Researcher: This site mixes charged side chains with an exposed tryptophan and a glycine-rich loop that offers little but backbone. How does a nanobody complement such a surface? The target is a CENP-V/GFA domain-containing protein from Leotiomyceta fungi.

Target sequence: MEEPVIYYGSCLCGGITYTLTGEPEQVVACYCSHCQKNAGSKYQIFAKYPSSSIDIEDPSDSMRYYTITKGTESGLPKEKHFCGNCGCTLWTVPWKHGGDIKLVRTSLIENGLAHFKPKAEIHKGQWTSDAL

Starting nanobody: QVQLQESGGGLVQPGGSLRLSCAASGSVSSIKKMGWYRQPPGKQREWVATIFNSGETFYADSVKGRFAISRDNAKNTVYLQMNDLKPEDTAVYYCNARTKYDGSWGQGTQVTVSS

This is the structural model for those sequences.
């Protein structure tokens, strides 16, 4: 049996770190308005992981959450988890799965943008300007 | 670790009422919110209602106005009062508790709404 790959990530200040064991179930570029606001960009790339594949270190108890209740793709709430010290968004946790799934921001993973190429795009129609 | 035990399921006629209970034990101080999910026959589990430690509540559109979630902090127990039950409410109802980092599920309790 081959050893699983391990990826490492952190928030901007380094106060919250985590490991991801194995490959994600999916990598998606999402153009919805929530992802645009969270990313400050046209879209956000996330990697879908089971929560059981994520080991989190948060020794200063810095992680915070914000519940998004309106305008979600599924019609169900989701949580944005972020570092309370630096503001960096780590992932979203859809209520649909009761906490079993995290949609992990790939930009925070070491070499994450190079390793995690999206194979799917969603909500691209919400991008209505081609100025860039 | 958080352990959850549901109770209160049963057979009821359309238009009837049931009250579900979910007792939490273990690391209960770490719970930030609790809620109910349900799995109808042959379908995926779906969210029903959530209550935060603050007392703020949220409901799925399909149950708004008919179901009420509440909490007894002294007993670490969350309730789901289900009124005006319909055949489409038939499902196994699961309690879910979320901590900052993870979540826990109960074993489920069957609710059957039929003539």
């Amino acid at each position: 049996m081959e050893e699983p790959v391990i990826y490492y990530g952190s928030c901007l200040c380094g106060g919250i770190t985590y490991t991801l064991t194995g490959e994600p179930e999916q990598v998606v570029a999402c153009y919805c308005s929530h992802c645009q606001k969270n990313a400050g960009s046209k879209y956000q790339i996330f990697a879908k992981y089971p929560s059981s594949s994520i080991d989190i270190e948060d020794p200063s108890d810095s992680m915070r959450y914000y519940t998004i209740t309106k305008g979600t793709e599924s019609g169900l709430p989701k949580e944005k988890h972020f570092c309370g010290n630096c503001g960096c968004t780590l992932w979203t946790v859809p209520w649909k799965h009761g906490g079993d799934i995290k949609l992990v921001r790939t930009s925070l993973i070491e070499n994450g943008l190079a390793h995690f190429k999206p194979k799917a795009e969603i909500h691209k129609g919400q991008w209505t300007s081609d100025a860039l | 670790q958080v352990q959850l035990q549901e109770s209160g399921g049963g057979l009821v006629q359309p238009g009837g009422s049931l009250r579900l209970s979910c007792a939490a034990s273990g690391s209960v101080s770490s719970i930030k919110k609790m809620g109910w999910y349900r799995q109808p026959p042959g379908k995926q589990r779906e969210w029903v209602a959530t209550i935060f430690n603050s007392g703020e509540t949220f409901y799925a559109d399909s149950v708004k106005g008919r179901f009420a979630i509440s909490r007894d902090n002294a007993k670490n127990t969350v309730y789901l009062q289900m009124n005006d039950l319909k055949p489409e409410d038939t499902a196994v109802y699961y309690c879910n508790a979320r901590t900052k980092y993870d979540g826990s599920w109960g074993q489920g309790t069957q609710v059957t709404v039929s003539s």

Modeller: All effects on binding here, and the structures behind them, are computed estimates rather than measurements. Numbering runs sequentially along each chain, not by an antibody scheme. The starting design, our current lead, surrounds target Trp95 with framework and CDR2 residues, sets CDR1 lysines against target Glu79, and extends CDR3 from target Gly98 toward Asp58.

Researcher: Suppose p.Tyr101Glu were present in CDR3. Would the nanobody be a poorer predicted binder?

Modeller: Yes, far poorer. Binder Tyr101 lies against target Ile56, Asp58 and Met63, hydrogen-bonds to Asp58, and reaches target Lys102 with a backbone hydrogen bond. The mutant cannot be placed reliably, perhaps because it loses the ring and brings negative charge near Asp58.

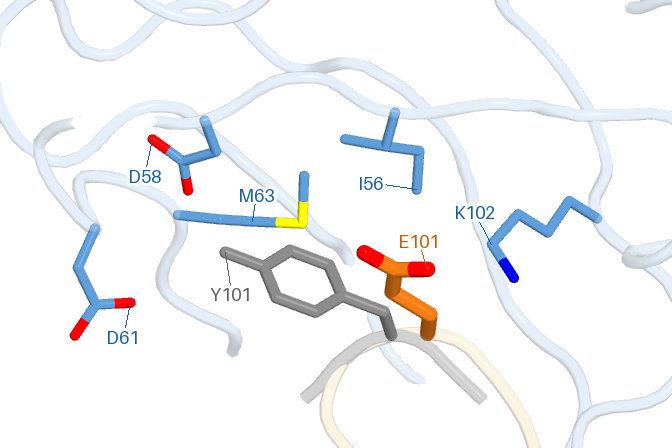
The p.Tyr101Glu site, with the old side chain gray, the new one orange, and target Ile56, Asp58, Asp61, Met63 and Lys102 blue. Dashes in these pictures mark polar contacts in a single prediction; the description keeps to bonds found in a majority of the models.

Researcher: Is complex formation predicted to be favoured or disfavoured by p.Asn96Gly, at the base of CDR3?

Modeller: Strongly disfavoured. Binder Asn96 rests against target Gly98 and hydrogen-bonds to its backbone. Glycine has no side chain to do this, and the mutant's position on the target becomes uncertain.

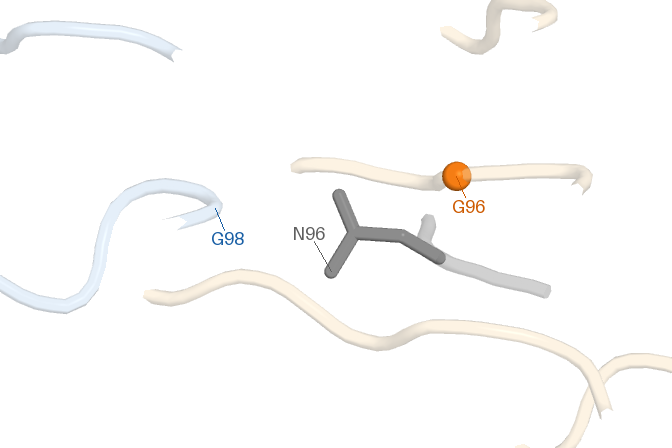
The p.Asn96Gly mutation beside target Gly98.

Researcher: Is p.Tyr101Gln a predicted improvement over the current lead?

Modeller: No, a large step backward, again without a dependable binding geometry. Glutamine is neutral, so charge repulsion alone is unlikely to explain what happens when this tyrosine goes.

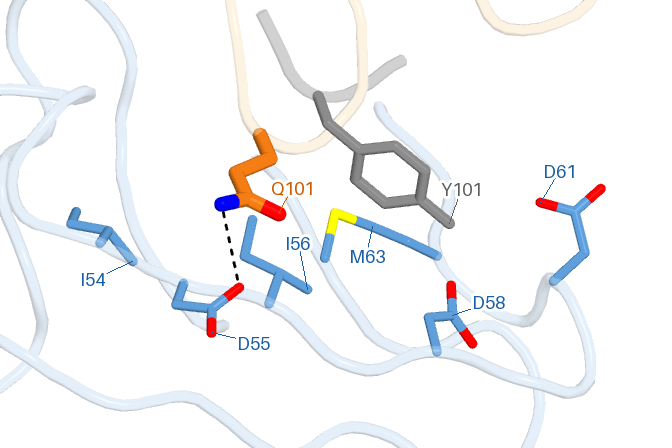
The p.Tyr101Gln mutation with target Ile56, Asp58, Asp61 and Met63.

Researcher: Would p.Gly103Pro, in CDR3, change how the nanobody is expected to bind?

Modeller: Yes, it should bind much more strongly. Binder Gly103 only grazes target Gly98, whereas proline sits against target Gly99. Binder Arg98 gains contact with target Gly98, and binder Trp105 with target Asp100, although binder Trp47 leaves target Pro77 and binder Lys100 loses its salt bridge to target Asp58. Proline restricts the backbone and may hold CDR3 in a suitable shape. This mutant becomes the current lead.

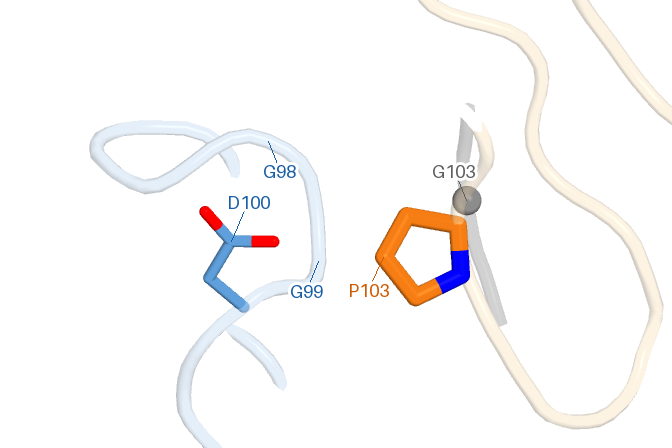
The p.Gly103Pro mutation with target Gly98, Gly99 and Asp100.

Researcher: Does p.Arg98His, also in CDR3, disrupt the modelled association?

Modeller: Yes, association is weakened. Binder Arg98 forms a salt bridge with target Glu79 and lies along Gly98 and Gly99. Histidine trades those for a hydrogen bond to the Gly98 backbone, while binder Trp47 regains target Pro77. The contacts alone don't establish why this exchange is unfavourable.

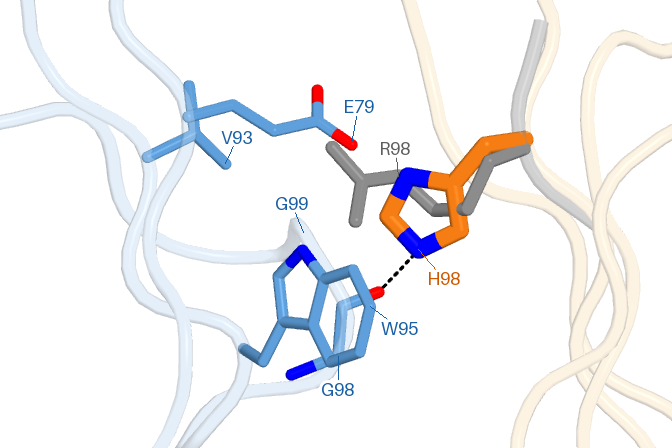
The p.Arg98His mutation with target Glu79, Trp95, Gly98 and Gly99.

Researcher: With p.Ser54Asn in CDR2, would predicted binding be poorer?

Modeller: No, about as good as before. Neither residue keeps a lasting contact with the target, so the current lead retains serine.

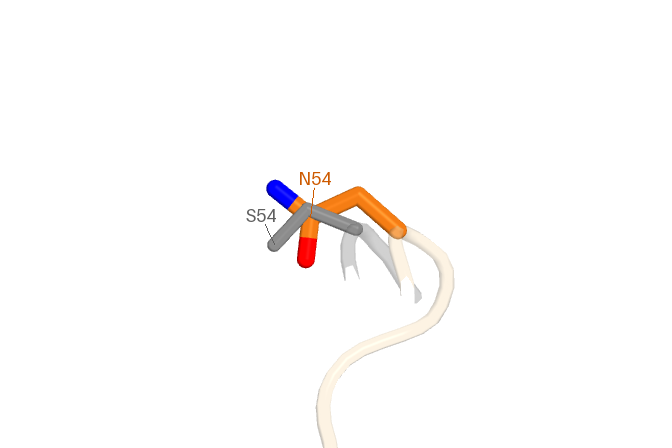
The p.Ser54Asn mutation, with no target residue near enough to draw.

Researcher: Does p.Tyr101Phe favour or disfavour the predicted complex?

Modeller: It disfavours it heavily. Phenylalanine still meets target Ile56 but loses Asp58, Met63 and the backbone bond to Lys102. Binder Lys100 shifts, leaving target Arg64 and the Met63 backbone for Asp58 and Tyr65, and binder Pro103 picks up target Gly98. Only a hydroxyl has been removed, which suggests that its bond to Asp58 helps seat the whole loop.

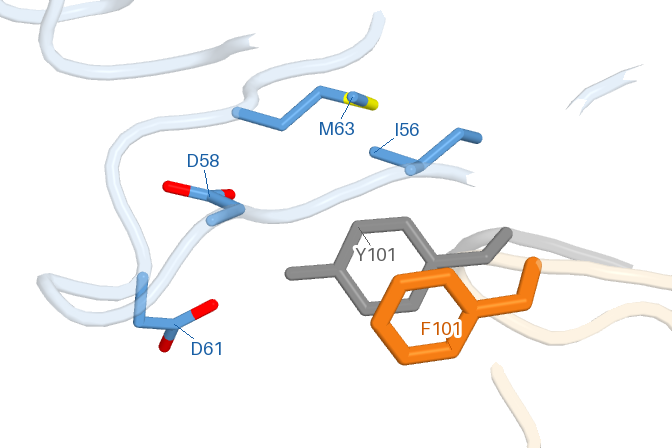
The p.Tyr101Phe mutation with target Ile56, Asp58, Asp61 and Met63.

Researcher: Is p.Asp102Asn, in CDR3, expected to improve on the current lead?

Modeller: No, it's on par. Both side chains just brush target Ser51 and Lys102, so the negative charge seems to contribute little despite the nearby lysine. Aspartate stays.

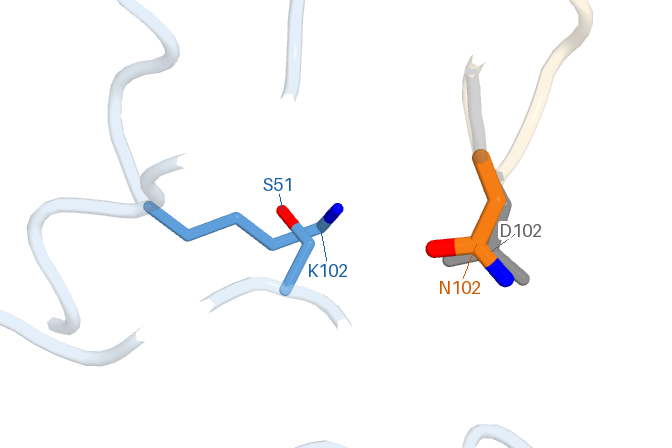
The p.Asp102Asn mutation with target Ser51 and Lys102.

Researcher: Would p.Lys33Ala, in CDR1, make any difference to predicted binding?

Modeller: Essentially none, so lysine stays. Alanine loses the salt bridge to target Glu79 but still touches Trp95. Binder Phe52 gains target Thr67 and binder Pro103 gains target Gly98, while binder Arg98 leaves target Gly99. The bridge may be dispensable because binder Lys32 also pairs with Glu79.

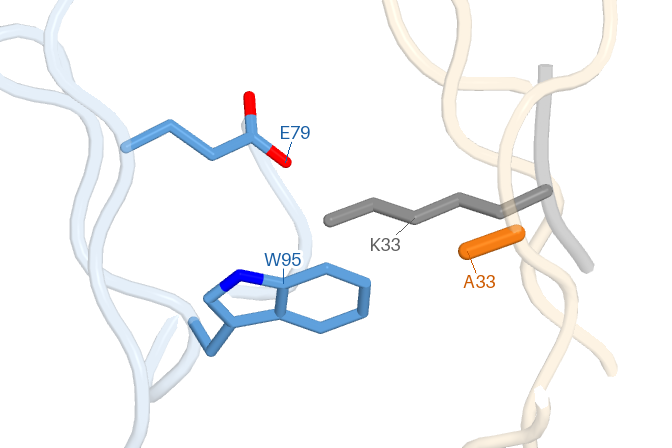
The p.Lys33Ala mutation with target Glu79 and Trp95.

Researcher: Does p.Pro103Val disrupt the computed association?

Modeller: Yes, severely. Valine still contacts target Gly99, and binder Lys100 recovers its bridge to target Asp58. However, binder Arg98 loses target Gly98, and binder Tyr101 loses its backbone bond to target Lys102. Touching Gly99 is apparently not enough, which supports the idea that proline works by shaping the loop.

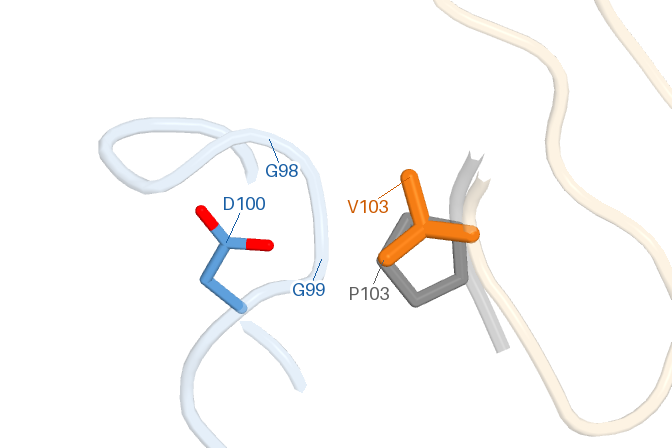
The p.Pro103Val mutation with target Gly98, Gly99 and Asp100.

Researcher: Suppose the nanobody carried p.Asn96Gln. Would it be a poorer binder in the predictions?

Modeller: Yes, much poorer, with no trustworthy placement on the target. Glutamine keeps the amide but adds a methylene. Taken with the glycine mutant, this suggests that reaching the target's Gly98 backbone takes a polar group at just the asparagine's distance.

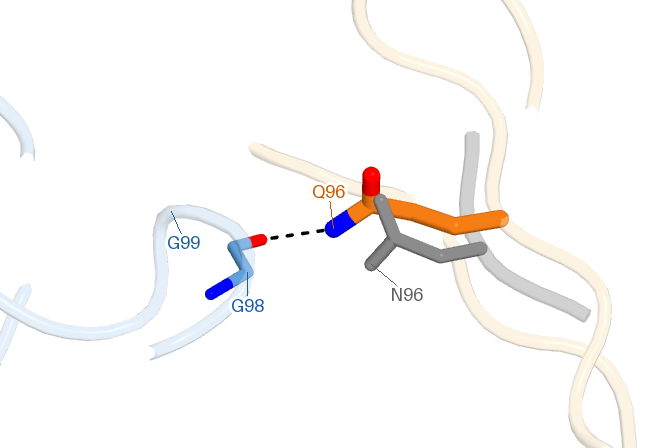
The p.Asn96Gln mutation with target Gly98 and Gly99.

Researcher: Is the modelled complex favoured or disfavoured by p.Phe58Thr in CDR2?

Modeller: Neither. Binder Phe58 touches target Thr69 and Trp95, and threonine keeps only Trp95. The ring and the Thr69 contact look optional, but with nothing gained, phenylalanine remains.

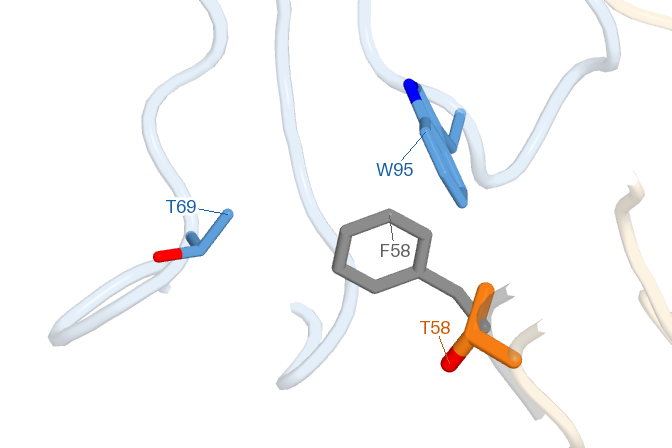
The p.Phe58Thr mutation with target Thr69 and Trp95.

Researcher: Is p.Asp102Ser a predicted advance on the current lead?

Modeller: No, the two are level. Serine gives up even the faint contacts with target Ser51 and Lys102. As with asparagine, this binder position appears peripheral.

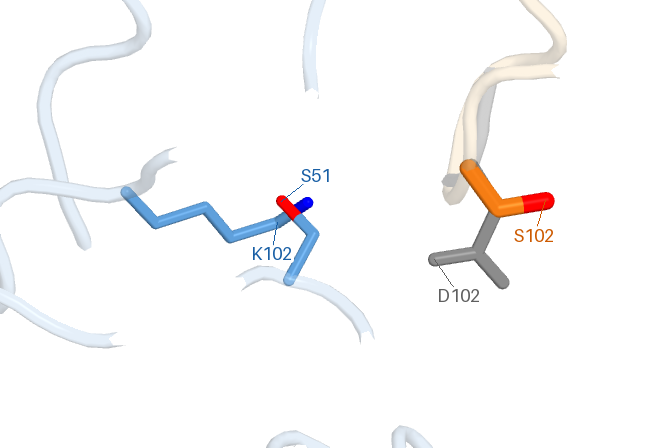
The p.Asp102Ser mutation with target Ser51 and Lys102.

Researcher: Would p.Tyr101Leu alter the expected binding?

Modeller: Yes, it would be far weaker, and no clear binding arrangement emerges. Leucine is hydrophobic, like target Ile56 and Met63, but cannot hydrogen-bond to Asp58 through its side chain. All the replacements tried suggest that this spot needs ring and hydroxyl together.

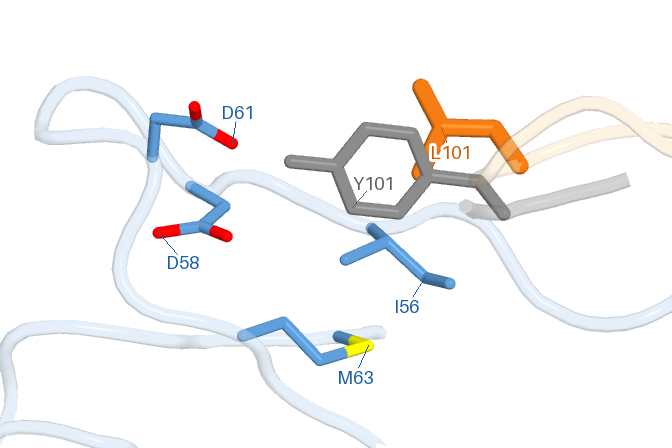
The p.Tyr101Leu mutation with target Ile56, Asp58, Asp61 and Met63.

Researcher: Does p.Arg98Gln disrupt the predicted association?

Modeller: No, it promotes it, and this mutant becomes the current lead. Glutamine gives up the salt bridge to target Glu79 and the packing along Gly98 and Gly99, and hydrogen-bonds to the Gly98 backbone instead. Histidine made that same exchange and fared worse, so the bond alone is no explanation. A flexible amide may fit this loop better than a rigid ring or a long cation.

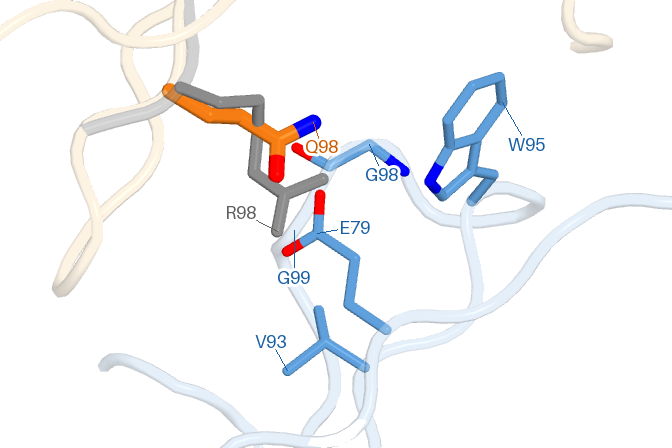
The p.Arg98Gln mutation with target Glu79, Trp95, Gly98 and Gly99.

Researcher: If p.Lys33Leu were present, would modelled binding be poorer?

Modeller: No, much the same, and lysine is kept. Leucine swaps the bridge to target Glu79 for contact with Trp95, and binder Trp47 regains target Pro77. Like the alanine mutant, it implies that this position needs no charge.

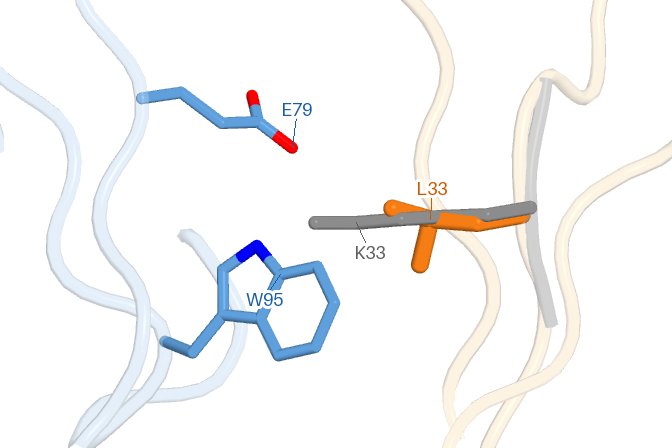
The p.Lys33Leu mutation with target Glu79 and Trp95.

Researcher: Is complex formation expected to be favoured or disfavoured by p.Lys100Arg in CDR3?

Modeller: Disfavoured. Binder Lys100 makes a salt bridge with target Asp61 and a hydrogen bond to the Met63 backbone. Arginine loses both, while still lying against Met63 and near the like charge of target Arg64. Its broad guanidinium probably fits less well than lysine's compact tip.

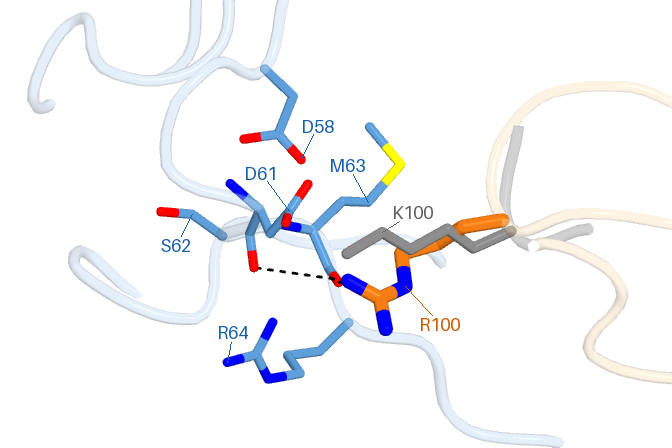
The p.Lys100Arg mutation with target Asp58, Asp61, Met63 and Arg64.

Researcher: Which design is best overall, and what does this target want?

Modeller: The best carries p.Gly103Pro and p.Arg98Gln. It is predicted to bind far better than the start, with a confidently modelled interface.

Final nanobody: QVQLQESGGGLVQPGGSLRLSCAASGSVSSIKKMGWYRQPPGKQREWVATIFNSGETFYADSVKGRFAISRDNAKNTVYLQMNDLKPEDTAVYYCNAQTKYDPSWGQGTQVTVSS

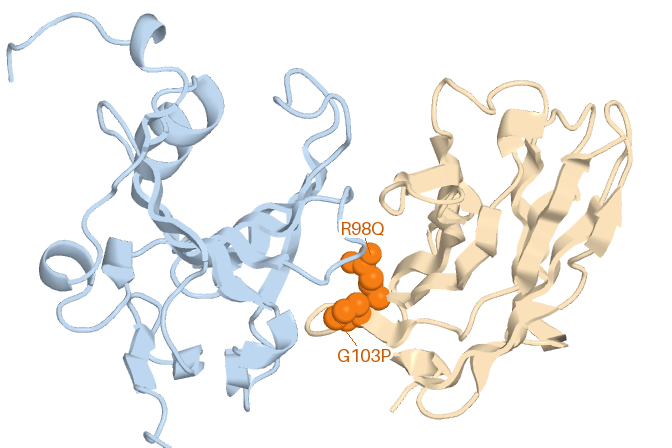
The final complex, with the target pale blue, the binder pale orange, and the side chains changed from the start as orange spheres.

Modeller: The predictions favour a precisely shaped CDR3. Binder position 101 wants tyrosine, its ring against target Ile56 and Met63 and its hydroxyl bonded to Asp58. Binder positions 96 and 98 want neutral amides, asparagine and glutamine respectively, bonding to the target's Gly98 backbone. Binder position 103 wants proline beside target Gly99, and position 100 wants lysine for target Asp61 and the Met63 backbone.

Binder Tyr37, Trp47, Thr50 and Phe52 contact target Trp95, binder Lys32 pairs with target Glu79, and binder Trp105 meets target Asp100, though none of these was varied. Binder positions 33, 54, 58 and 102 tolerate the changes tried.

The predictions argue against replacing binder Tyr101 or Pro103, changing the length of Asn96, or putting histidine at 98 or arginine at 100. They also caution against assuming that every salt bridge matters, or that a chemically similar residue is a safe substitute.